# Side-chain edits in a minibinder against a Niastella DUF6968 protein

The starting design was a helical minibinder of 93 residues, modelled with its second and third helices lying against the target, a DUF6968 domain-containing protein from Niastella. Every structure and every effect on binding described here came from computation, with nothing measured at the bench.

Target sequence: MRTYIAERTLYLKNADEEVKEVNLGIGQPYYREEGNWACPIQLIGLFENLSDVPGEDSFQALMLAQNLARTLLNALVEKGWSVYCFEDKEVDVDTLFKVGI

Starting binder sequence: SLTSAEIVEAMARAARANGAKVPDDELEGIVDVANSLVGFILEFADTPGEYERFLRAGLGEVQDRTAGLPRDVTALAKRHLTDEVRRKVRERQ

Computed backbone of the complex, before any changes:
């Protein structure tokens, strides 16, 4: 079981008005025996299993994990999906990750 | 087409040939991220245009993950992503 240090629920709506509840989670970056770092990332509701994201240090691993989530969500937005926060407020994905709204 | 282990080995050889020693866990993680991108693209892209757009985004992710590594390592990771997406798209048709 992974310990996540930050989590939030998003609601993704496709063009057919179907809604997916997606749990975004970021875990504590950890050092691997072979000399790199990794950061757990989850997007439960889109992927069952995302691989931990490697990085040269804990900061890079964390930032790359967040960027992976942003990239995947933006791909769905380009397909016509909309991303909503808990209160049914549609949000811009890049703003979500850059400003934290 | 090469297995994930074979791609990791090829990337490791390319790194050594360019004077870089890259931890095996880092190369494995890069391939694991690429494999996750393949899965995402296959699940969510429905048209040829969507496959190409999602593939382009995924190649950008691979480029970012391999920043600071030799160009040959990046090229192998990008080729793996591209080849797997195109192969699996053909298998679905």
């Amino acid at each position: 079981m992974r310990t996540y240090i930050a989590e939030r629920t998003l609601y993704l709506k496709n063009a057919d008005e179907e809604v997916k509840e997606v749990n975004l989670g970021i875990g504590q970056p950890y050092y691997r025996e072979e000399g790199n770092w990794a950061c757990p990332i989850q997007l439960i509701g889109l992927f069952e299993n995302l691989s931990d994201v490697p990085g040269e240090d804990s900061f890079q691993a964390l930032m790359l994990a967040q960027n992976l989530a942003r990239t995947l969500l933006n791909a769905l937005v380009e397909k016509g999906w909309s991303v909503y926060c808990f209160e049914d407020k549609e949000v811009d994905v890049d703003t979500l990750f850059k400003v934290g709204i | 087409s090469l297995t994930s282990a074979e791609i990791v080995e090829a990337m490791a050889r390319a790194a050594r040939a360019n004077g870089a020693k890259v931890p095996d866990d880092e190369l494995e993680g890069i391939v694991d991220v690429a494999n996750s991108l393949v899965g995402f693209i296959l699940e969510f892209a429905d048209t040829p245009g969507e496959y190409e757009r999602f593939l382009r985004a995924g190649l950008g992710e691979v480029q970012d993950r391999t920043a600071g590594l030799p160009r040959d390592v990046t090229a192998l990771a990008k080729r793996h992503l591209t080849d797997e997406v195109r192969r699996k798209v053909r298998e679905r048709q």

At the beginning of binder helix 2, Pro23, Asp25 and Glu26 met a target turn running from Arg32 to Asn36. At its other end, Phe40 and Phe44 rested in a hydrophobic patch formed by target Leu46, Phe47, Leu72, Ala75, Leu76 and Trp81. Binder Asp46 and Glu50 made salt bridges to target Lys79, and helix 3 continued along the same target helix through binder Phe54, Glu61 and Arg65. This design was the first running best.

1. The first candidate combined Ser36 to Gln, Phe44 to Val and Arg65 to Ile, and was expected to be a weaker binder. Phe44 had nestled against target Leu46, Leu76 and Trp81, Arg65 had hydrogen-bonded to the backbone of target Leu64, and Ser36 had made only light contact. The candidate could not be placed reliably on the target. Valine probably filled the hydrophobic patch less well than an aromatic ring, though its effect was not isolated.

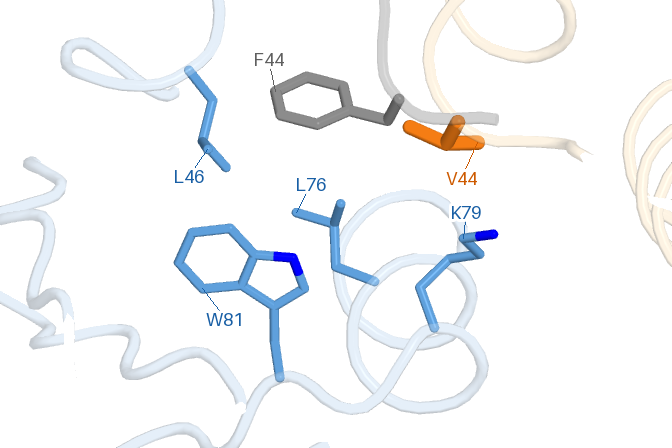
Phe44 to Val beside target Leu46, Leu76, Lys79 and Trp81, with the old side chain gray, the new one orange and target residues blue, as in all close-ups. Dashes in these pictures mark polar contacts in a single prediction; the text counts only contacts that most of the models share.

2. Asp32 to Tyr with Glu61 to Ala was predicted to be very harmful. Asp32 had only brushed target Ser51, whereas Glu61 had hydrogen-bonded to target Asn67 and Thr71 and leaned on Leu68. A methyl group cannot make those bonds, so alanine was a plausible cause, but there was no dependable model in which to examine either edit.

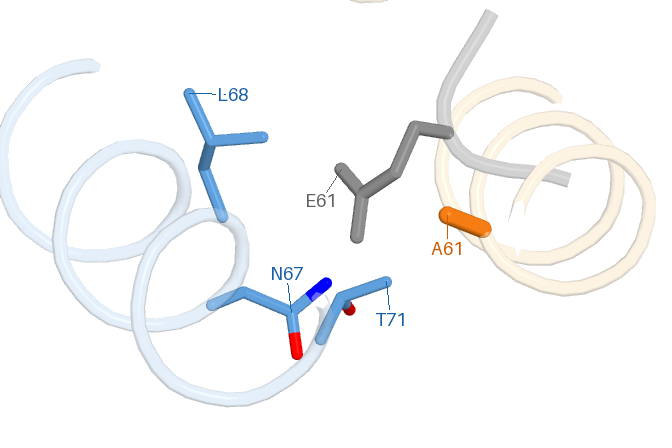
Glu61 to Ala, with target Asn67, Leu68 and Thr71.

3. Val33 to Trp, made alone, was expected to give a much weaker binder. The valine had just grazed target Pro54, yet with tryptophan no convincing binding mode remained. The large indole presumably found too little room between helix 2 and the target. A lightly contacting residue can still occupy a tight space.

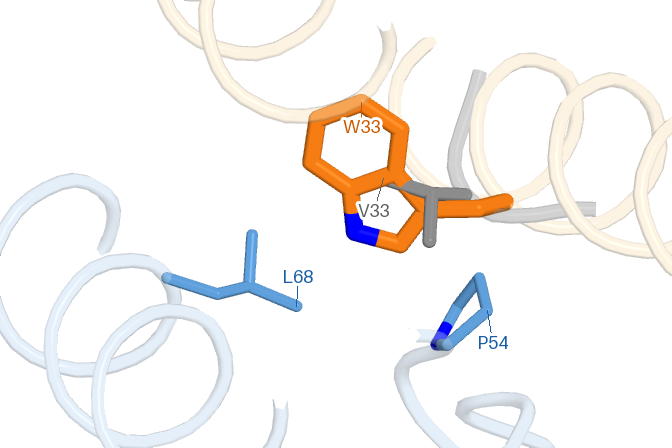
Val33 to Trp, near target Pro54 and Leu68.

4. Pairing Phe54 to Met with Glu61 to Leu was predicted to do considerable harm. Phe54 had lain against target Ala75 and Lys79, and where the new side chains would sit was uncertain. Leucine offers hydrocarbon to target Leu68 but cannot hydrogen-bond to Asn67 or Thr71. As in candidate 2, this suggested a need for polarity at binder position 61, again with another edit clouding the comparison.

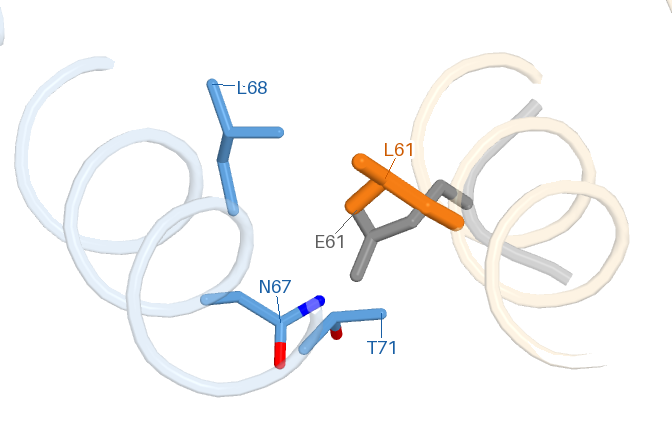
Glu61 to Leu, with target Asn67, Leu68 and Thr71.

5. A far weaker binder was expected from Asp24 to Ser, Leu37 to Phe and Phe44 to Leu. Asp24 had been marginally in contact with target Glu34, as had Leu37 with target Leu68 and Leu72. The new complex was poorly defined. A ring at position 37 may have crowded those leucines, or the smaller Leu44 may have covered less of the patch around target Trp81.

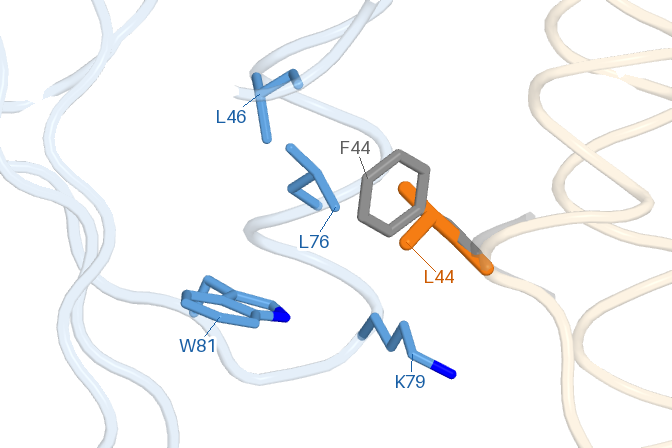
Phe44 to Leu, among target Leu46, Leu76, Lys79 and Trp81.

6. Asp25 to Asn, made alone, was predicted to be very helpful. The aspartate had sat against target Arg32 and Glu34, with its negative charge close to that of the glutamate. Asparagine, similar in shape but neutral, hydrogen-bonded to the backbone of target Glu33, apparently trading a repulsion for a favorable contact. Elsewhere, binder Val33 settled against target Val53 and binder Ser36 bonded to the backbone of target Asn49, although binder Phe40 left target Ala75 and binder Glu26 approached the like-charged target Glu56. This candidate became the running best.

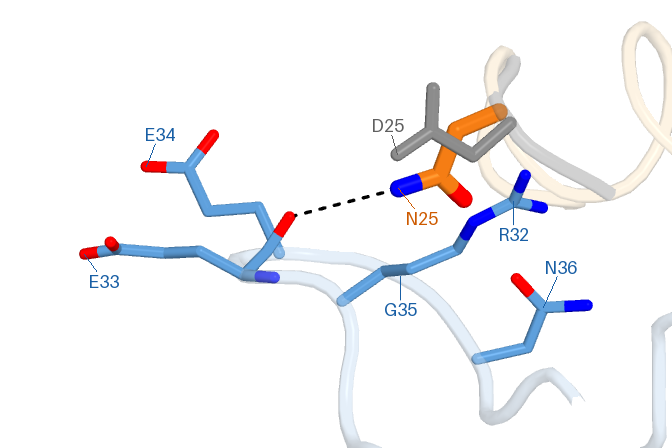
Asp25 to Asn, with target Arg32, Glu33, Glu34, Gly35 and Asn36.

7. With Glu43 to Met and Ala67 to Glu, binding was expected to be much weaker. Both positions had been peripheral, Glu43 skimming target Leu46 and Phe47 and Ala67 skimming target Glu56. A new carboxylate near Glu56 could have been repelled, but the candidate had no trustworthy placement, and the old contacts did not explain so large a loss.

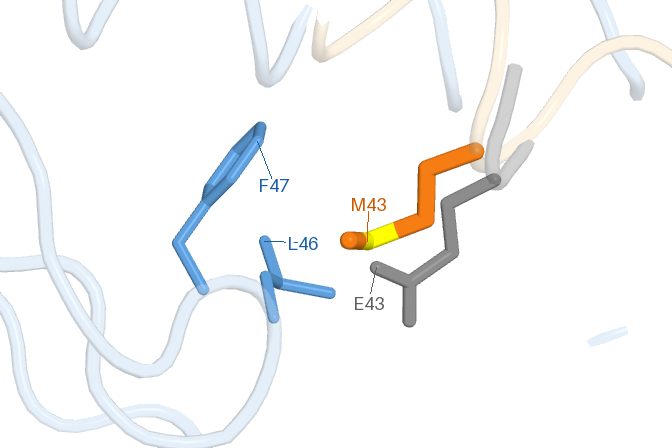
Glu43 to Met, beside target Leu46 and Phe47.

8. Glu26 to Lys with Phe54 to Met was expected to make a stronger binder. Lys26 kept the contact with target Asn36 and replaced the like-charge pairing at target Glu56 with a salt bridge. Met54 lay against target Ala75 and Lys79 as the phenylalanine had, while binder Asn25 lost its bond to the backbone of target Glu33. The charge reversal offered the clearer explanation, although neither edit was tested alone. Both were carried forward in the new running best.

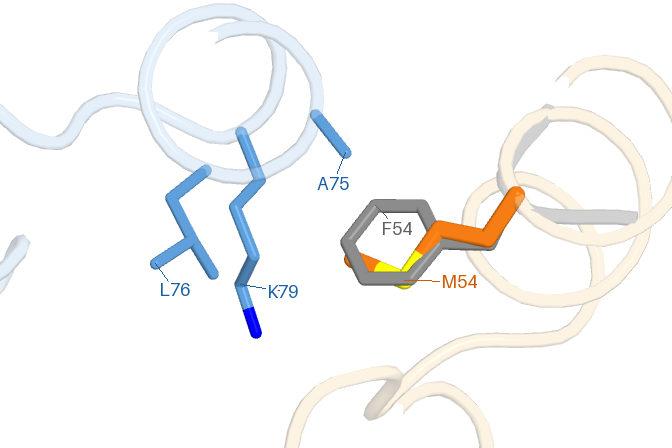
Phe54 to Met, with target Ala75, Leu76 and Lys79.

9. The reversal Asn25 to Asp was predicted to be harmless, changing little. Asn25 had touched target Arg32 and hydrogen-bonded to Asn36, whereas Asp25 sat near the acidic target Glu33. Binder Lys26 also gained a bond to the backbone of target Gly35. That neighboring lysine may have offset the negative charge, which would explain why aspartate mattered so much less than in candidate 6. The running best kept Asn25.

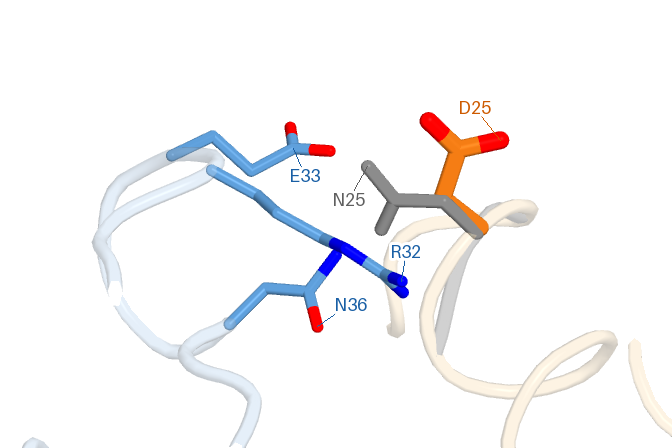
Asn25 to Asp, with target Arg32, Glu33 and Asn36.

10. Together, Asn25 to Gln, Ser36 to Ile and Met54 to Phe were predicted to be very harmful. Ser36 had hydrogen-bonded to target Asn49 and Ser51; isoleucine instead leaned on target Leu68, and the binder shifted. Gln25 touched target Gly35 and Asn36 without the earlier hydrogen bond, Phe54 kept the same partners as methionine, and binder Asp32 lost its backbone bond to target Ser51. Removing the hydroxyl may have unseated helix 2, though the longer glutamine could also have contributed.

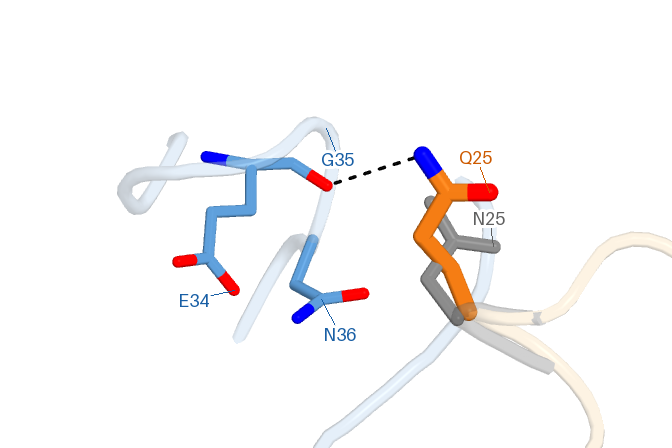
Asn25 to Gln near target Glu34, Gly35 and Asn36, with the old binder laid onto the new pose.

11. The candidate carrying Val33 to Ala, Ser36 to Gln and Glu50 to Gly was expected to bind far more weakly. The original residues had supplied, respectively, packing against target Val53, hydrogen bonds to target Asn49 and Ser51, and a salt bridge to target Lys79. Glycine also tends to destabilize helices. With no reliable structure for the candidate, any of these changes could have been responsible.

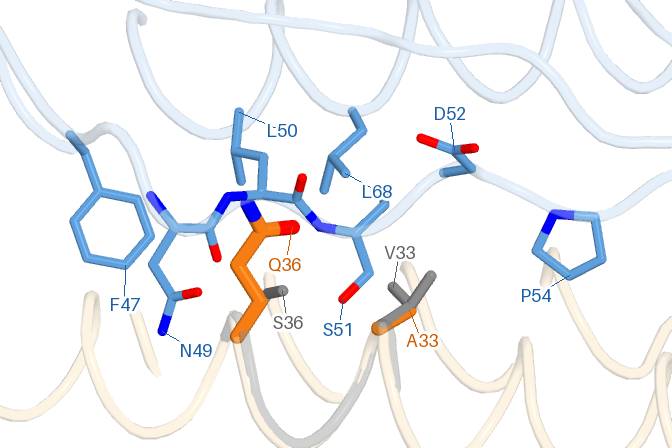
Ser36 to Gln and Val33 to Ala, laid onto the earlier design's pose, with target residues including Phe47, Asn49, Ser51 and Pro54.

12. Glu50 to Leu by itself was predicted to be very harmful. The glutamate had both lain alongside target Lys79 and paired with its charge, and with leucine the binder found no well-defined position. Since leucine retains bulk but has no polar group, this site seemed to favor an acidic or at least polar side chain.

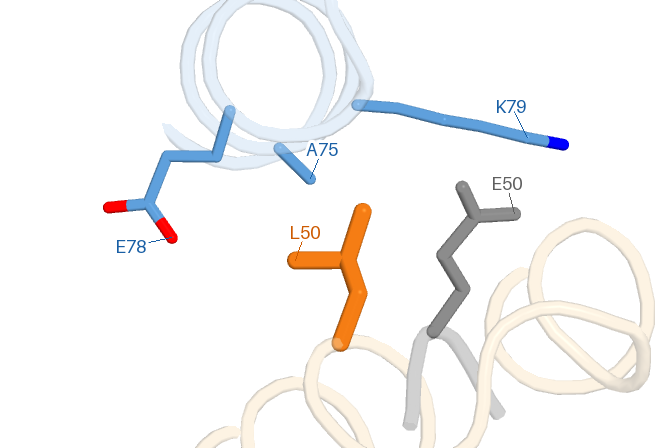
Glu50 to Leu, near target Ala75, Glu78 and Lys79.

13. A much weaker binder was expected from Val33 to Ala alone. Valine had pressed against target Val53, while alanine only just reached target Ser51. A hydrogen bond gained between binder Glu61 and target Asn67 did not make up the difference. Read with candidate 3, this suggested a narrow size preference, with alanine too small and tryptophan too large.

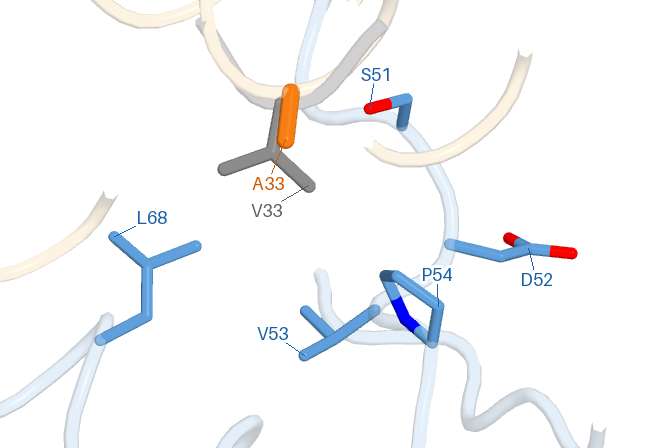
Val33 to Ala, with target Ser51, Asp52, Val53, Pro54 and Leu68.

14. Leu37 to Gln, Phe44 to Leu and Ala45 to Leu were jointly predicted to be highly harmful. Phe44 had engaged target Leu46, Phe47, Leu76 and Trp81, whereas Leu37 and Ala45 had made only glancing contact. The new arrangement was uncertain. Every candidate lacking the Phe44 ring had fared worse, although here a polar glutamine beside target Leu68 and Leu72 was another possible cost.

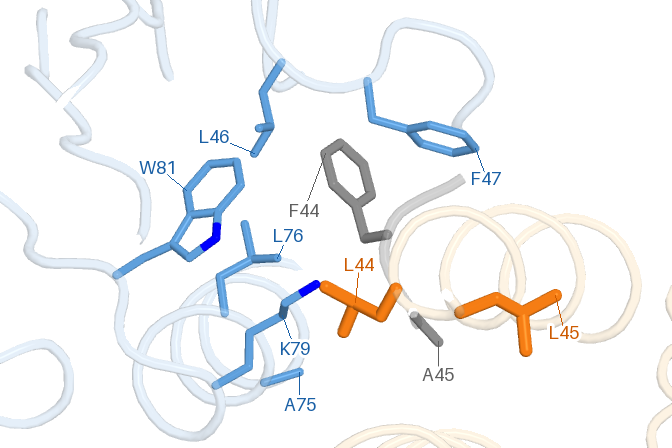
Phe44 to Leu and Ala45 to Leu, laid onto the earlier design's pose, with target Leu46, Phe47, Ala75, Leu76, Lys79 and Trp81.

15. Asp24 to Arg, Asn25 to Ser and Arg65 to Val were expected to yield a stronger binder. Ser25 gave up contact with target Arg32 but hydrogen-bonded to Glu33 as well as Asn36. Position 24 had no persistent partner before or after, though a positive charge might have suited the acidic turn nearby. Val65 only brushed target Val53 and Leu64, losing the arginine's hydrogen bond, and binder Lys26 lost its salt bridge to target Glu56, so neither interaction appeared essential. The gain could not be assigned to one edit, and all three entered the running best.

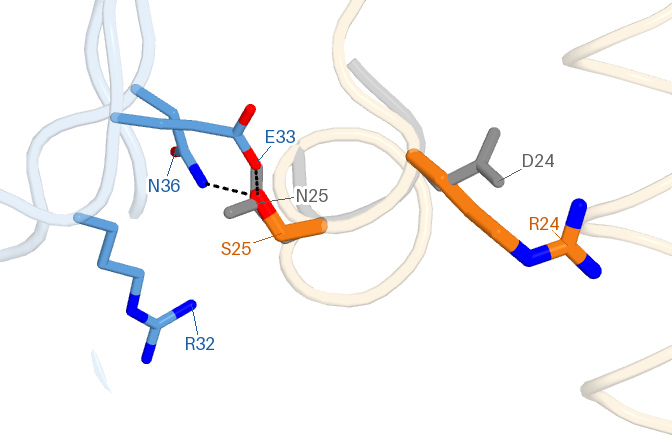
Asn25 to Ser and Asp24 to Arg, with target Arg32, Glu33 and Asn36.

16. Ser36 to Thr with Ala67 to Leu was predicted to be harmless but no real help. Threonine preserved the bonds to the backbone of target Asn49 and Ser51 and the contact with Leu50, and added a bond to the Ser51 side chain. Its hydroxyl probably explained the tolerance. Leu67, like alanine, scarcely reached target Gln60. Neither edit was kept.

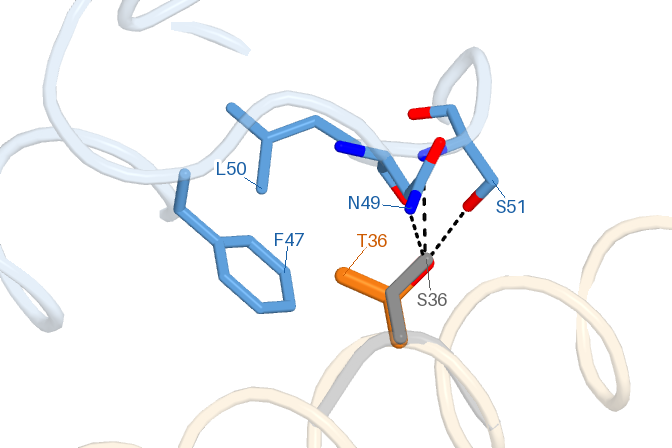
Ser36 to Thr, with target Phe47, Asn49, Leu50 and Ser51.

17. Binding was expected to stay about the same with Ser36 to Thr and Glu50 to Asp. Thr36 behaved as before. The shorter Asp50 still touched target Lys79 but no longer formed the salt bridge. Compared with leucine in candidate 12, this suggested that charge or polarity mattered more than the exact ion pair. The running best was unchanged.

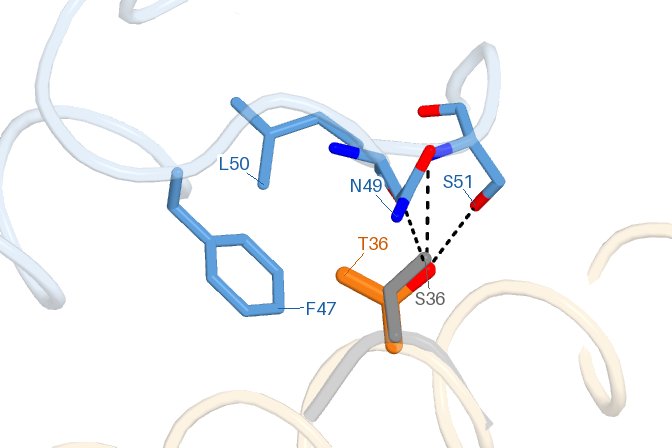
Ser36 to Thr in this candidate, beside target Phe47, Asn49, Leu50 and Ser51.

18. Phe40 to Gly with Glu43 to Ala was predicted to be very harmful. The ring had bridged target Phe47, Leu72 and Leu76; glycine retained only faint contact with Phe47 and Leu72, and Ala43 had no lasting partner. Binder Asp32 and Ser36 also lost bonds to target Ser51 and Asn49, respectively. An unfilled hydrophobic patch and a more flexible helix were the likely causes, although the edits were not separated.

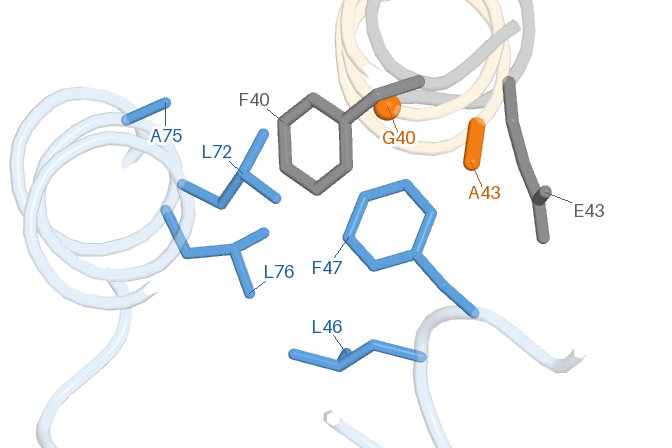
Phe40 to Gly and Glu43 to Ala, with target Leu46, Phe47, Leu72, Ala75 and Leu76.

The overall best was candidate 15, which had a confidently modelled interface and was expected to be a much stronger binder than the start. Its net edits were Asp24 to Arg, Asp25 to Ser, Glu26 to Lys, Phe54 to Met and Arg65 to Val.

Final binder sequence: SLTSAEIVEAMARAARANGAKVPRSKLEGIVDVANSLVGFILEFADTPGEYERMLRAGLGEVQDVTAGLPRDVTALAKRHLTDEVRRKVRERQ

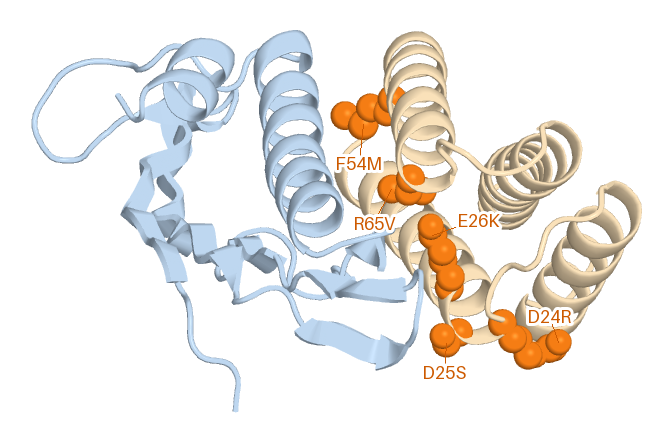
The whole final complex, with the target pale blue, the binder pale orange and the side chains that differ from the start as orange spheres.

Against this target, the predictions favored aromatic side chains at binder positions 40 and 44 over the hydrophobic patch, a valine-sized residue at 33 against target Val53, and serine or threonine at 36 to bond with target Asn49 and Ser51. On binder helix 3, they favored an acid at 50 beside target Lys79, a hydrophobic residue such as methionine at 54, and glutamate at 61 facing target Asn67 and Thr71. Of these preferences, only those at 33 and 50 were tested by single edits.

Near target Glu33, Glu34 and Glu56, the predictions favored a small, neutral hydrogen-bonding residue at binder position 25, and the best design flanked it with basic residues. They argued against an all-acidic stretch at binder positions 24 to 26, a much smaller or larger side chain at 33, leucine at 50, and combinations that removed the ring at 40 or 44, the hydroxyl at 36 or the carboxylate at 61.